Changing a minibinder's side chains against a Thermoanaerobacter PIN domain

The target was a PIN domain from Thermoanaerobacter, a member of a fold family best known for its nucleases. The site lay across a stretch of its helices and an adjoining strand, with hydrophobic side chains bordered by polar and charged ones.

Target sequence: MKKIYLDTSVISFLEAHDAPDKMEITRKWWNKGRLYSQIYISELTLREIQNCPEPKRSKLLKELSSINFGYIKINKAIKSLAEHYVSQNIIPVKYKDDALHIAIATLSNCDIILSWNFKHMVKLKTIREVNNINRQLGYKTINIMAPSELIEKEGSD

Starting binder, 77 residues: QLEELWKKFNKVLDKDDDEEFDKYFKKFKKWMKEEGFDPETTKLFLKVAKLYQKWKKKNPKFFSENYFDDYLKKKKQ

Nothing here was measured: the structures were modelled, and every effect on binding was a computed judgment of the modelled interface. Each mutant was built from and compared with the working design, meaning the best so far. The changed residues all belonged to the binder.

The first mutant put leucine in place of both Lys43 and Val48, and arginine in place of Tyr52. Lys43 had rested on target Ser65, Val48 on target Leu46, Phe69 and Tyr71, and Tyr52 on target Tyr71 and Lys73. Predicted affinity was far lower, and no reliable binding position emerged. Leucine may have crowded the aromatic patch, and arginine would have brought a positive charge near target Lys73.

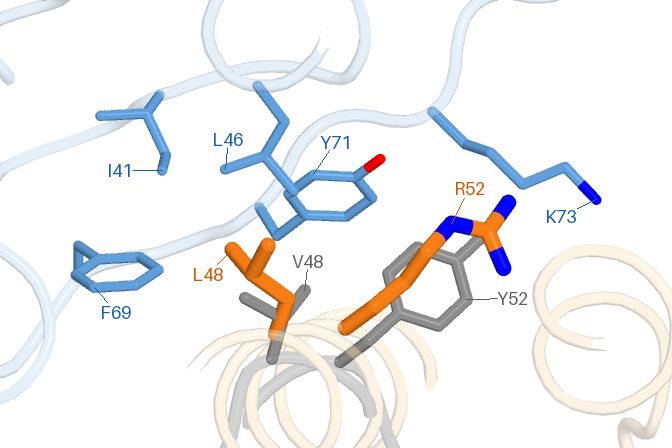
Leucine for Val48 and arginine for Tyr52 near target Leu46, Phe69, Tyr71 and Lys73, with old side chains gray, new ones orange and target residues blue. Dashes in these pictures mark polar contacts in a single prediction; the description keeps to bonds found in a majority of the models.

Next came tyrosine in place of Leu2 and Trp6, glutamine for Leu13 and histidine for Phe45. Leu2 and Phe45 had grazed target Gln50, Trp6 had lain against target Glu43, Leu46 and Arg47, and Leu13 against target Tyr71 and Lys73. Predicted affinity fell steeply, leaving no dependable complex. Making several hydrophobic positions more polar may have undermined their packing.

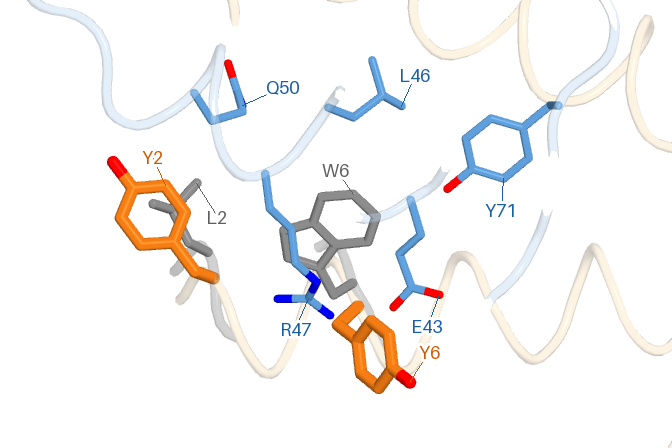
Tyrosines for Trp6 and Leu2, with target Glu43, Leu46, Arg47 and Gln50.

Another mutant carried phenylalanine for Leu2, leucine for Asn10, glutamine for Glu40 and tyrosine for Phe62. Leu2 had brushed target Gln50, and Asn10 target Glu43 and Lys73. Glu40 had met target Leu61 and Lys62, and Phe62 target Leu107 and Ser108. The result was much lower predicted affinity and an uncertain placement. Removing a negative charge beside target Lys62 was one possible cause among several.

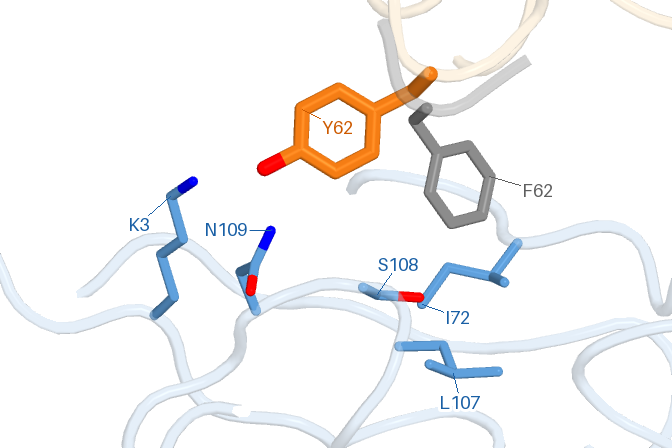
Tyrosine for Phe62, with target Ile72, Leu107 and Ser108.

Phenylalanine then went in place of Trp6, which had covered target Glu43, Leu46 and Arg47, along with tyrosine for Phe63, which had no consistent contact. Predicted affinity was higher, and this became the working design. Phe6 kept all three partners, while Tyr63 only skimmed target Lys73 and Asn75. Binder Glu3 gained a salt bridge to target Arg47, and binder Leu2 and Phe45 settled on target Gln50 and Leu46, respectively. The smaller ring perhaps let the first helix sit closer, though neither change was tried alone.

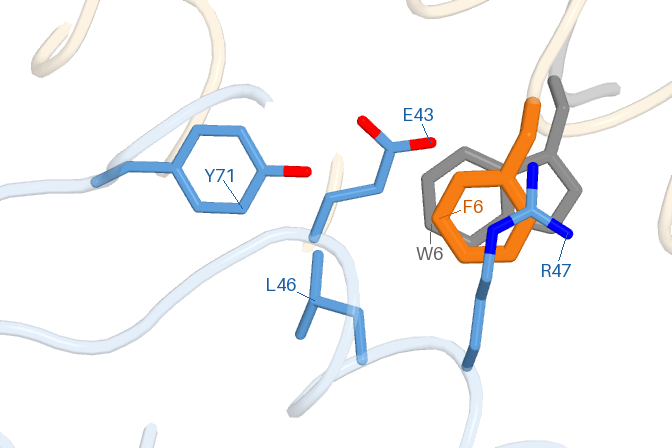
Phenylalanine for Trp6, with target Glu43, Leu46, Arg47 and Tyr71.

Proline in place of Leu13 was paired with threonine for Asp14. The leucine had leaned on target Tyr71 and Lys73, and the aspartate had formed a salt bridge with that lysine. Predicted affinity dropped sharply, with no credible docking. Proline tends to disrupt helices and threonine cannot supply the charge, so either could have been responsible.

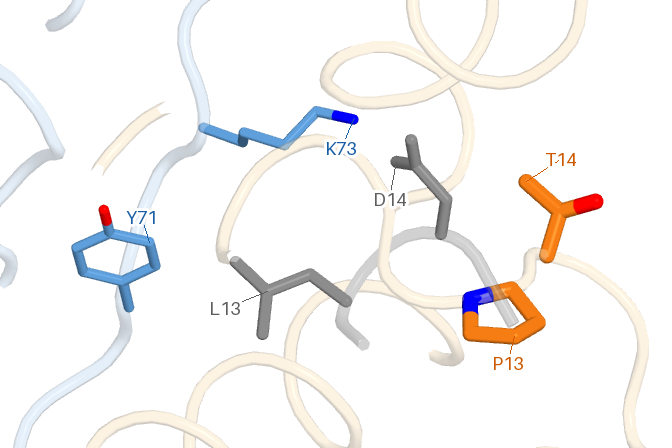
Proline for Leu13 and threonine for Asp14, with target Tyr71 and Lys73.

The next mutant had asparagine for Leu2, alanine for Leu44 and threonine for Val48. The old residues had touched target Gln50, target Leu61 and Leu64, and target Phe69 and Tyr71, respectively. With higher predicted affinity, it took over as the working design. The binder shifted, Asn2 hydrogen-bonded to target Asn51, Ala44 retained target Leu61, and Thr48, shaped much like valine, kept both rings. Binder Leu5 and Phe6 reached target Gln50, and binder Glu40 traded target Leu61 for Ser58. Less bulk at 44 and a polar partner for the target's amides plausibly allowed a better fit.

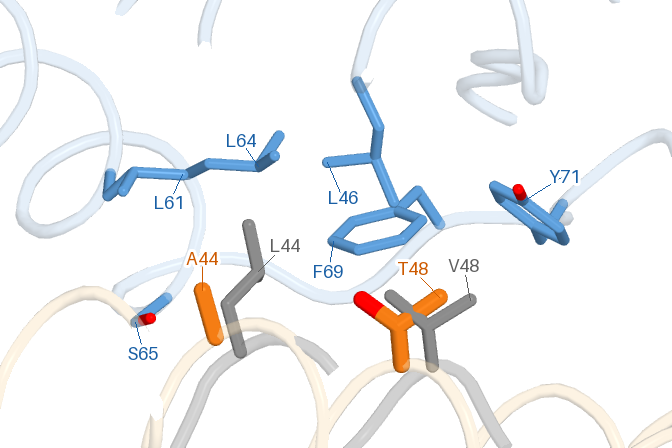
Alanine for Leu44 and threonine for Val48, with target Leu61, Leu64, Phe69 and Tyr71.

Aspartate replaced Phe68, which had contacted target Asn75, Ile78 and Leu107, and lysine replaced Leu72, which had touched target Ala77. Predicted affinity came out far lower, and the binder could not be placed with confidence. Two hydrophobic contacts had been exchanged for charges, which this version of the interface apparently could not accommodate.

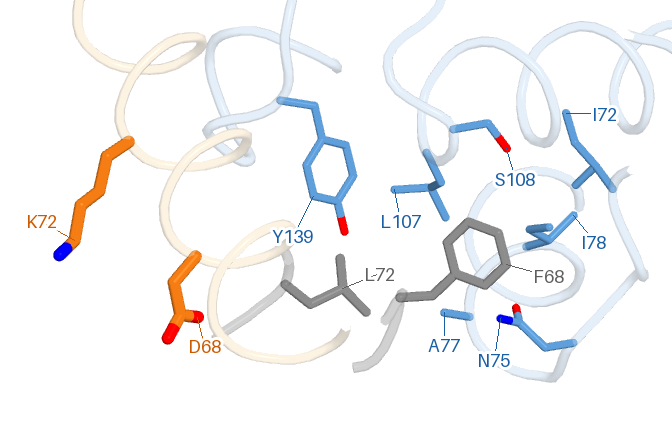
Aspartate for Phe68 and lysine for Leu72, with target Asn75, Ala77, Ile78 and Leu107.

Tryptophan in place of Thr48 came with methionine for Phe62. The threonine had sat against target Phe69 and Tyr71, and the phenylalanine by then against target Tyr40. A large loss of predicted affinity followed, without a trustworthy complex. As with the earlier leucine, extra bulk at 48 was a likely problem, although methionine could have contributed.

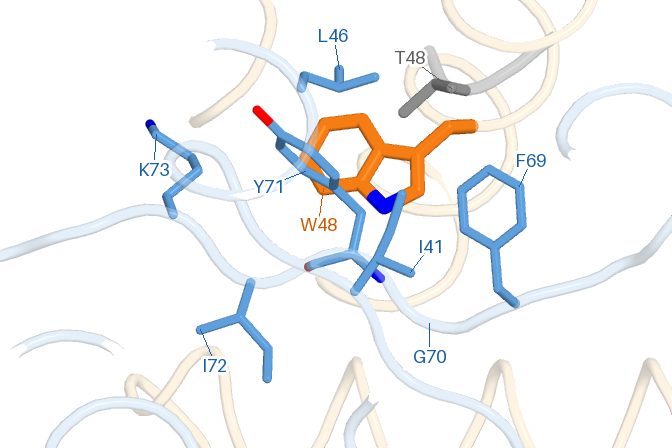
Tryptophan for Thr48, with target Leu46, Phe69 and Tyr71.

Arginine was then tried for Leu13, the neighbor of target Tyr71 and Lys73, with tyrosine for Phe68, the neighbor of target Asn75, Ile78 and Leu107. Predicted affinity was much lower, and the placement was unreliable. Arginine may have been repelled by target Lys73, but the added hydroxyl at 68 could not be excluded.

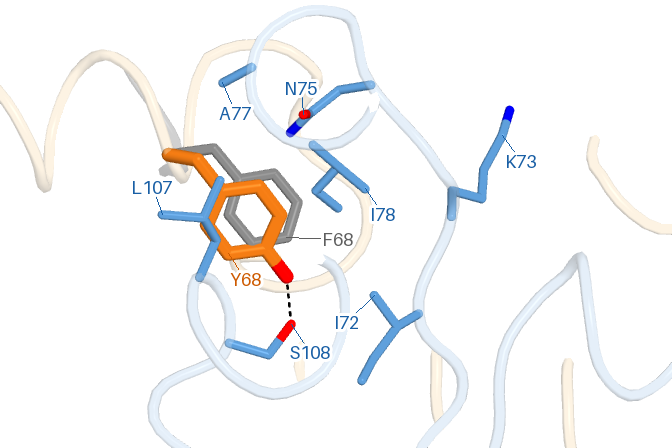
Tyrosine for Phe68, with target Asn75, Ile78 and Leu107.

The following mutant combined leucine for Phe9, asparagine for Trp55, and aspartate for both Asn66 and Phe68. Phe9 had touched target Leu46 and Tyr71, Trp55 target Gln38, Tyr40 and Gly70, and Phe68 target Asn75, Ile78 and Leu107. Asn66 had no regular partner. Predicted affinity rose, and all four changes entered the working design.

Leu9 kept target Tyr71, Asn55 hydrogen-bonded to the backbone of target Phe69, Asp66 stayed free, and Asp68 just reached target Lys76. Binder Asn2 added a hydrogen bond to target Gln50, which binder Leu5 left. The backbone bond and extra negative charge near target lysines may have outweighed the lost aromatic packing. Aspartate at 68 had also appeared in a much weaker prediction, so its effect seemed to depend on the accompanying changes.

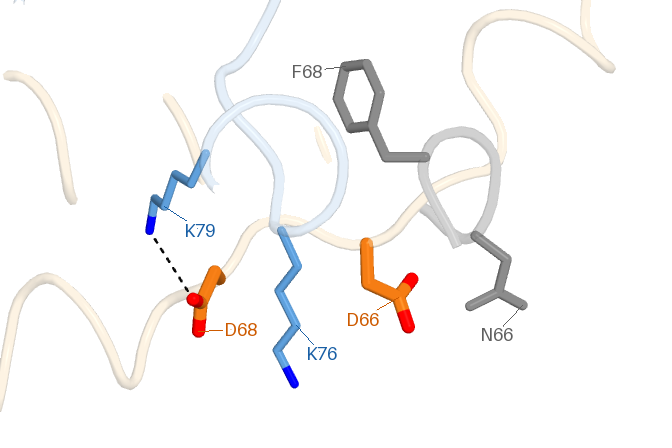
Aspartates for Phe68 and Asn66, with target Lys76 and Lys79.

Aspartate for Asn59, leucine for Phe62 and lysine for Leu72 came next. Of these, only Phe62 had a steady contact, now with target Ser108. Predicted affinity was about the same, so the working design stayed. Leu62 preserved that contact, the other two remained unengaged, and the backbone of binder Ala44 gained a hydrogen bond to target Ser65. A ring did not appear essential at 62.

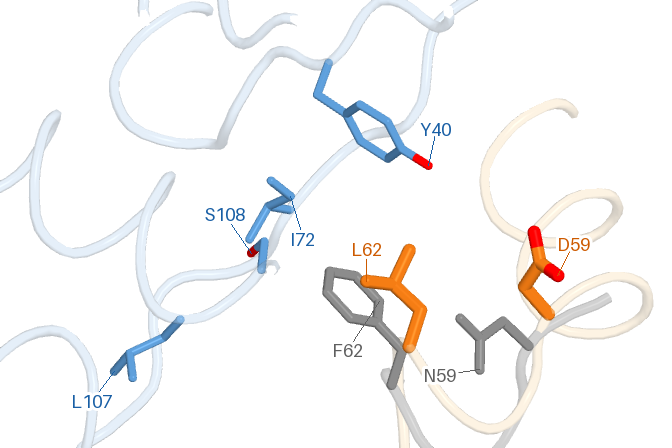
Leucine for Phe62 and aspartate for Asn59, with target Tyr40, Leu107 and Ser108.

Glutamate in place of Lys29 was combined with lysine for Leu72, neither of which had been in steady contact with the target. Predicted affinity hardly moved, and the changes were not kept. Both new side chains stayed out of the interface, which probably explained the tolerance, although binder Asn2 lost its bond to target Gln50.

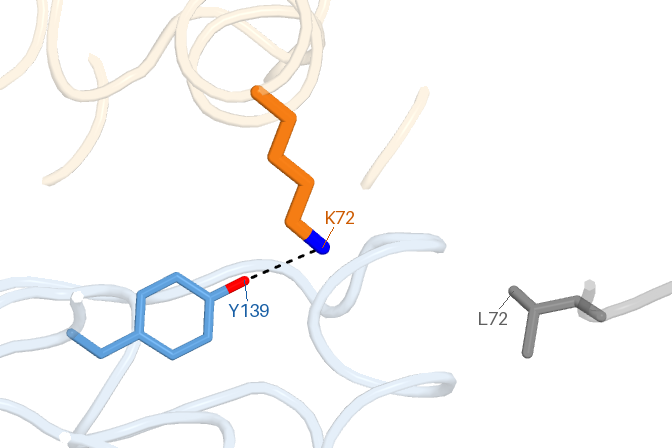
Lysine for Leu72, with target Tyr139.

Another mutant introduced aspartate for Glu3, threonine for Asn10 and methionine for Leu13. Glu3 had paired with target Arg47, Asn10 had grazed target Glu43 and Lys73, and Leu13 had rested on target Tyr71 and Lys73. Mild as the changes looked, predicted affinity plunged and no convincing complex formed. Aspartate may have been too short for the salt bridge, or methionine a poor match for leucine's branched shape.

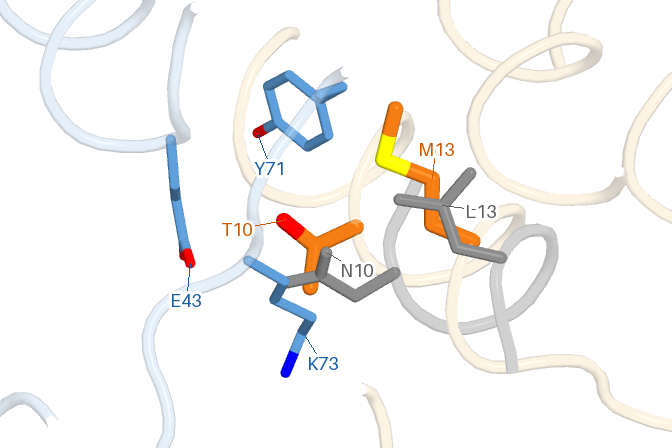
Methionine for Leu13 and threonine for Asn10, with target Glu43, Tyr71 and Lys73.

Arginine for Asn10, tyrosine for Ala44, isoleucine for Phe45 and leucine for Tyr67 were tried together. Asn10 had brushed target Glu43 and Lys73, and Tyr67 that same lysine. Ala44 had touched target Leu61, and Phe45 target Leu46 and Gln50. Predicted affinity was far lower, and the binder adopted a different orientation. Arg10 landed on target Ser65, Tyr44 on target Leu46, Ile49, Gln50 and Arg57, and Ile45 on target Leu46. Leu67 met target Arg27 and Glu63, with a backbone hydrogen bond to target Asn31. The large ring at 44 may not have fitted the previous arrangement.

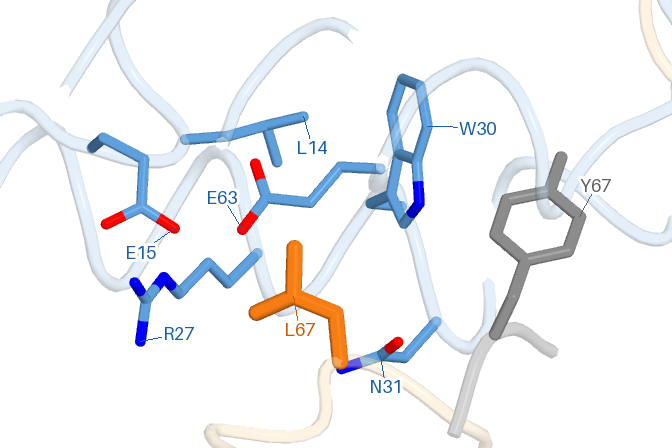
Leucine for Tyr67, with target Arg27, Asn31 and Glu63.

Asparagine then replaced Leu51, which had lain on target Asn68 and Phe69, while arginine replaced Tyr52, which had covered target Tyr71 and Lys73. This gave much lower predicted affinity and no reliable placement. Both changes removed hydrophobic cover from the target's aromatic patch, the likeliest explanation.

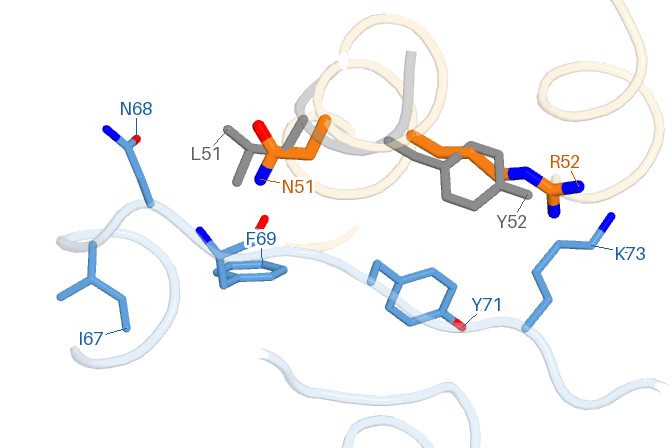
Arginine for Tyr52 and asparagine for Leu51, with target Asn68, Phe69, Tyr71 and Lys73.

Lysine went in place of Glu19 and tyrosine in place of Lys75, two positions without lasting target contacts. Predicted affinity was essentially unchanged, and the working design remained. Lys19 stayed free, Tyr75 reached target Leu137, and binder Leu72 picked up target Ser80. These contacts were perhaps too peripheral to matter.

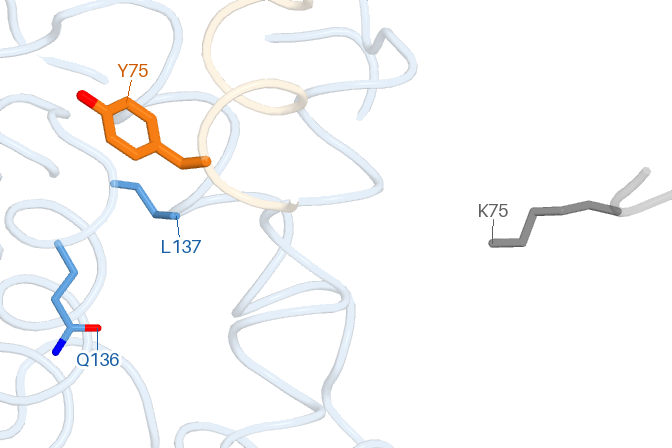
Tyrosine for Lys75, with target Gln136 and Leu137.

Glutamine for Phe62 was paired with serine for Tyr63. The phenylalanine had touched target Ser108, and the tyrosine had skimmed target Tyr40, Gly70 and Tyr71. Predicted affinity ended up far lower. Neither new residue held a contact, and the binder shifted, losing the bonds from its Asn2 to target Gln50 and Asn51 and from its Glu3 to target Arg47. New contacts from binder Leu5, Asn10 and Phe37 to target Leu46, Glu43 and Leu61, respectively, did not compensate. Hydrophobic bulk in this loop may have steadied the whole binder.

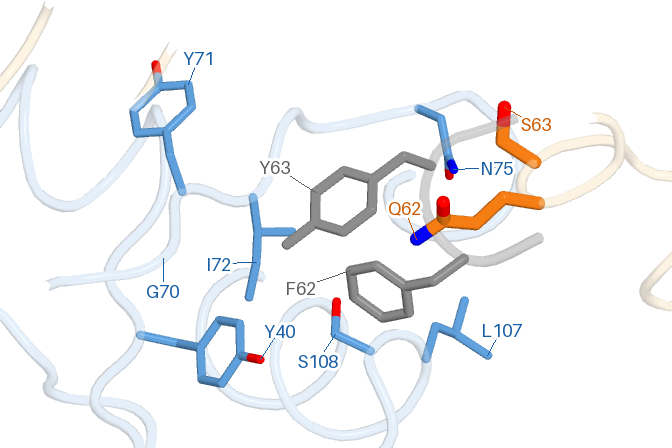
Glutamine for Phe62 and serine for Tyr63, with target Tyr40, Gly70, Tyr71 and Ser108.

The best design overall therefore carried Asn2, Phe6, Leu9, Ala44, Thr48, Asn55, Tyr63, Asp66 and Asp68. Its predicted affinity was far higher than the starting binder's and its interface was confidently modelled, although binder Asp38 remained near the like-charged target Glu54.

Final sequence: QNEELFKKLNKVLDKDDDEEFDKYFKKFKKWMKEEGFDPETTKAFLKTAKLYQKNKKKNPKFYSEDYDDDYLKKKKQ

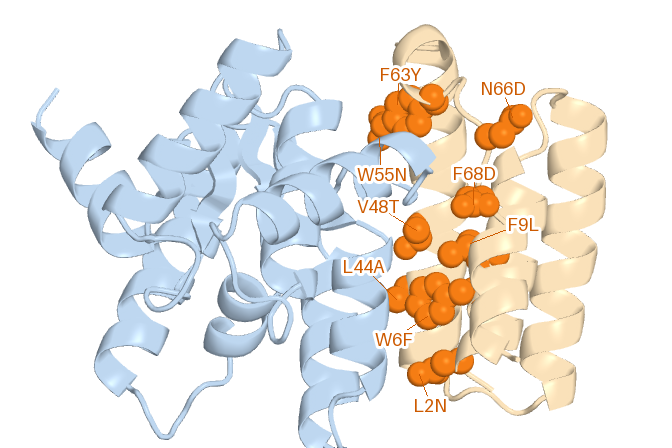
The final complex, with the target pale blue, the binder pale orange and side chains that differ from the start as orange spheres.

Since changes always came in groups, the preferences at single positions were inferences. The predictions favored covering target Phe69 and Tyr71 with binder Leu9, Leu13, Leu51 and Tyr52, around a small branched residue at 48. They also favored binder phenylalanines at 6 and 45 against target Leu46, a small side chain at 44 facing target Leu61, and a hydrophobic one at 62 beside target Ser108. Around that core, the favored design paired binder Glu3 with target Arg47 and binder Asp14 with target Lys73. Its Asn2 bonded to target Gln50 and Asn51, and its Lys47 and Asn55 to the target backbone at Ser65, Ile67 and Phe69.

The predictions argued against large side chains at binder positions 44 and 48, aromatics at 2, arginine near target Lys73, and making 62 and 63 both polar. Every mutant that replaced Leu13 or Asn10 had much lower predicted affinity, while changes outside the main interface made little predicted difference.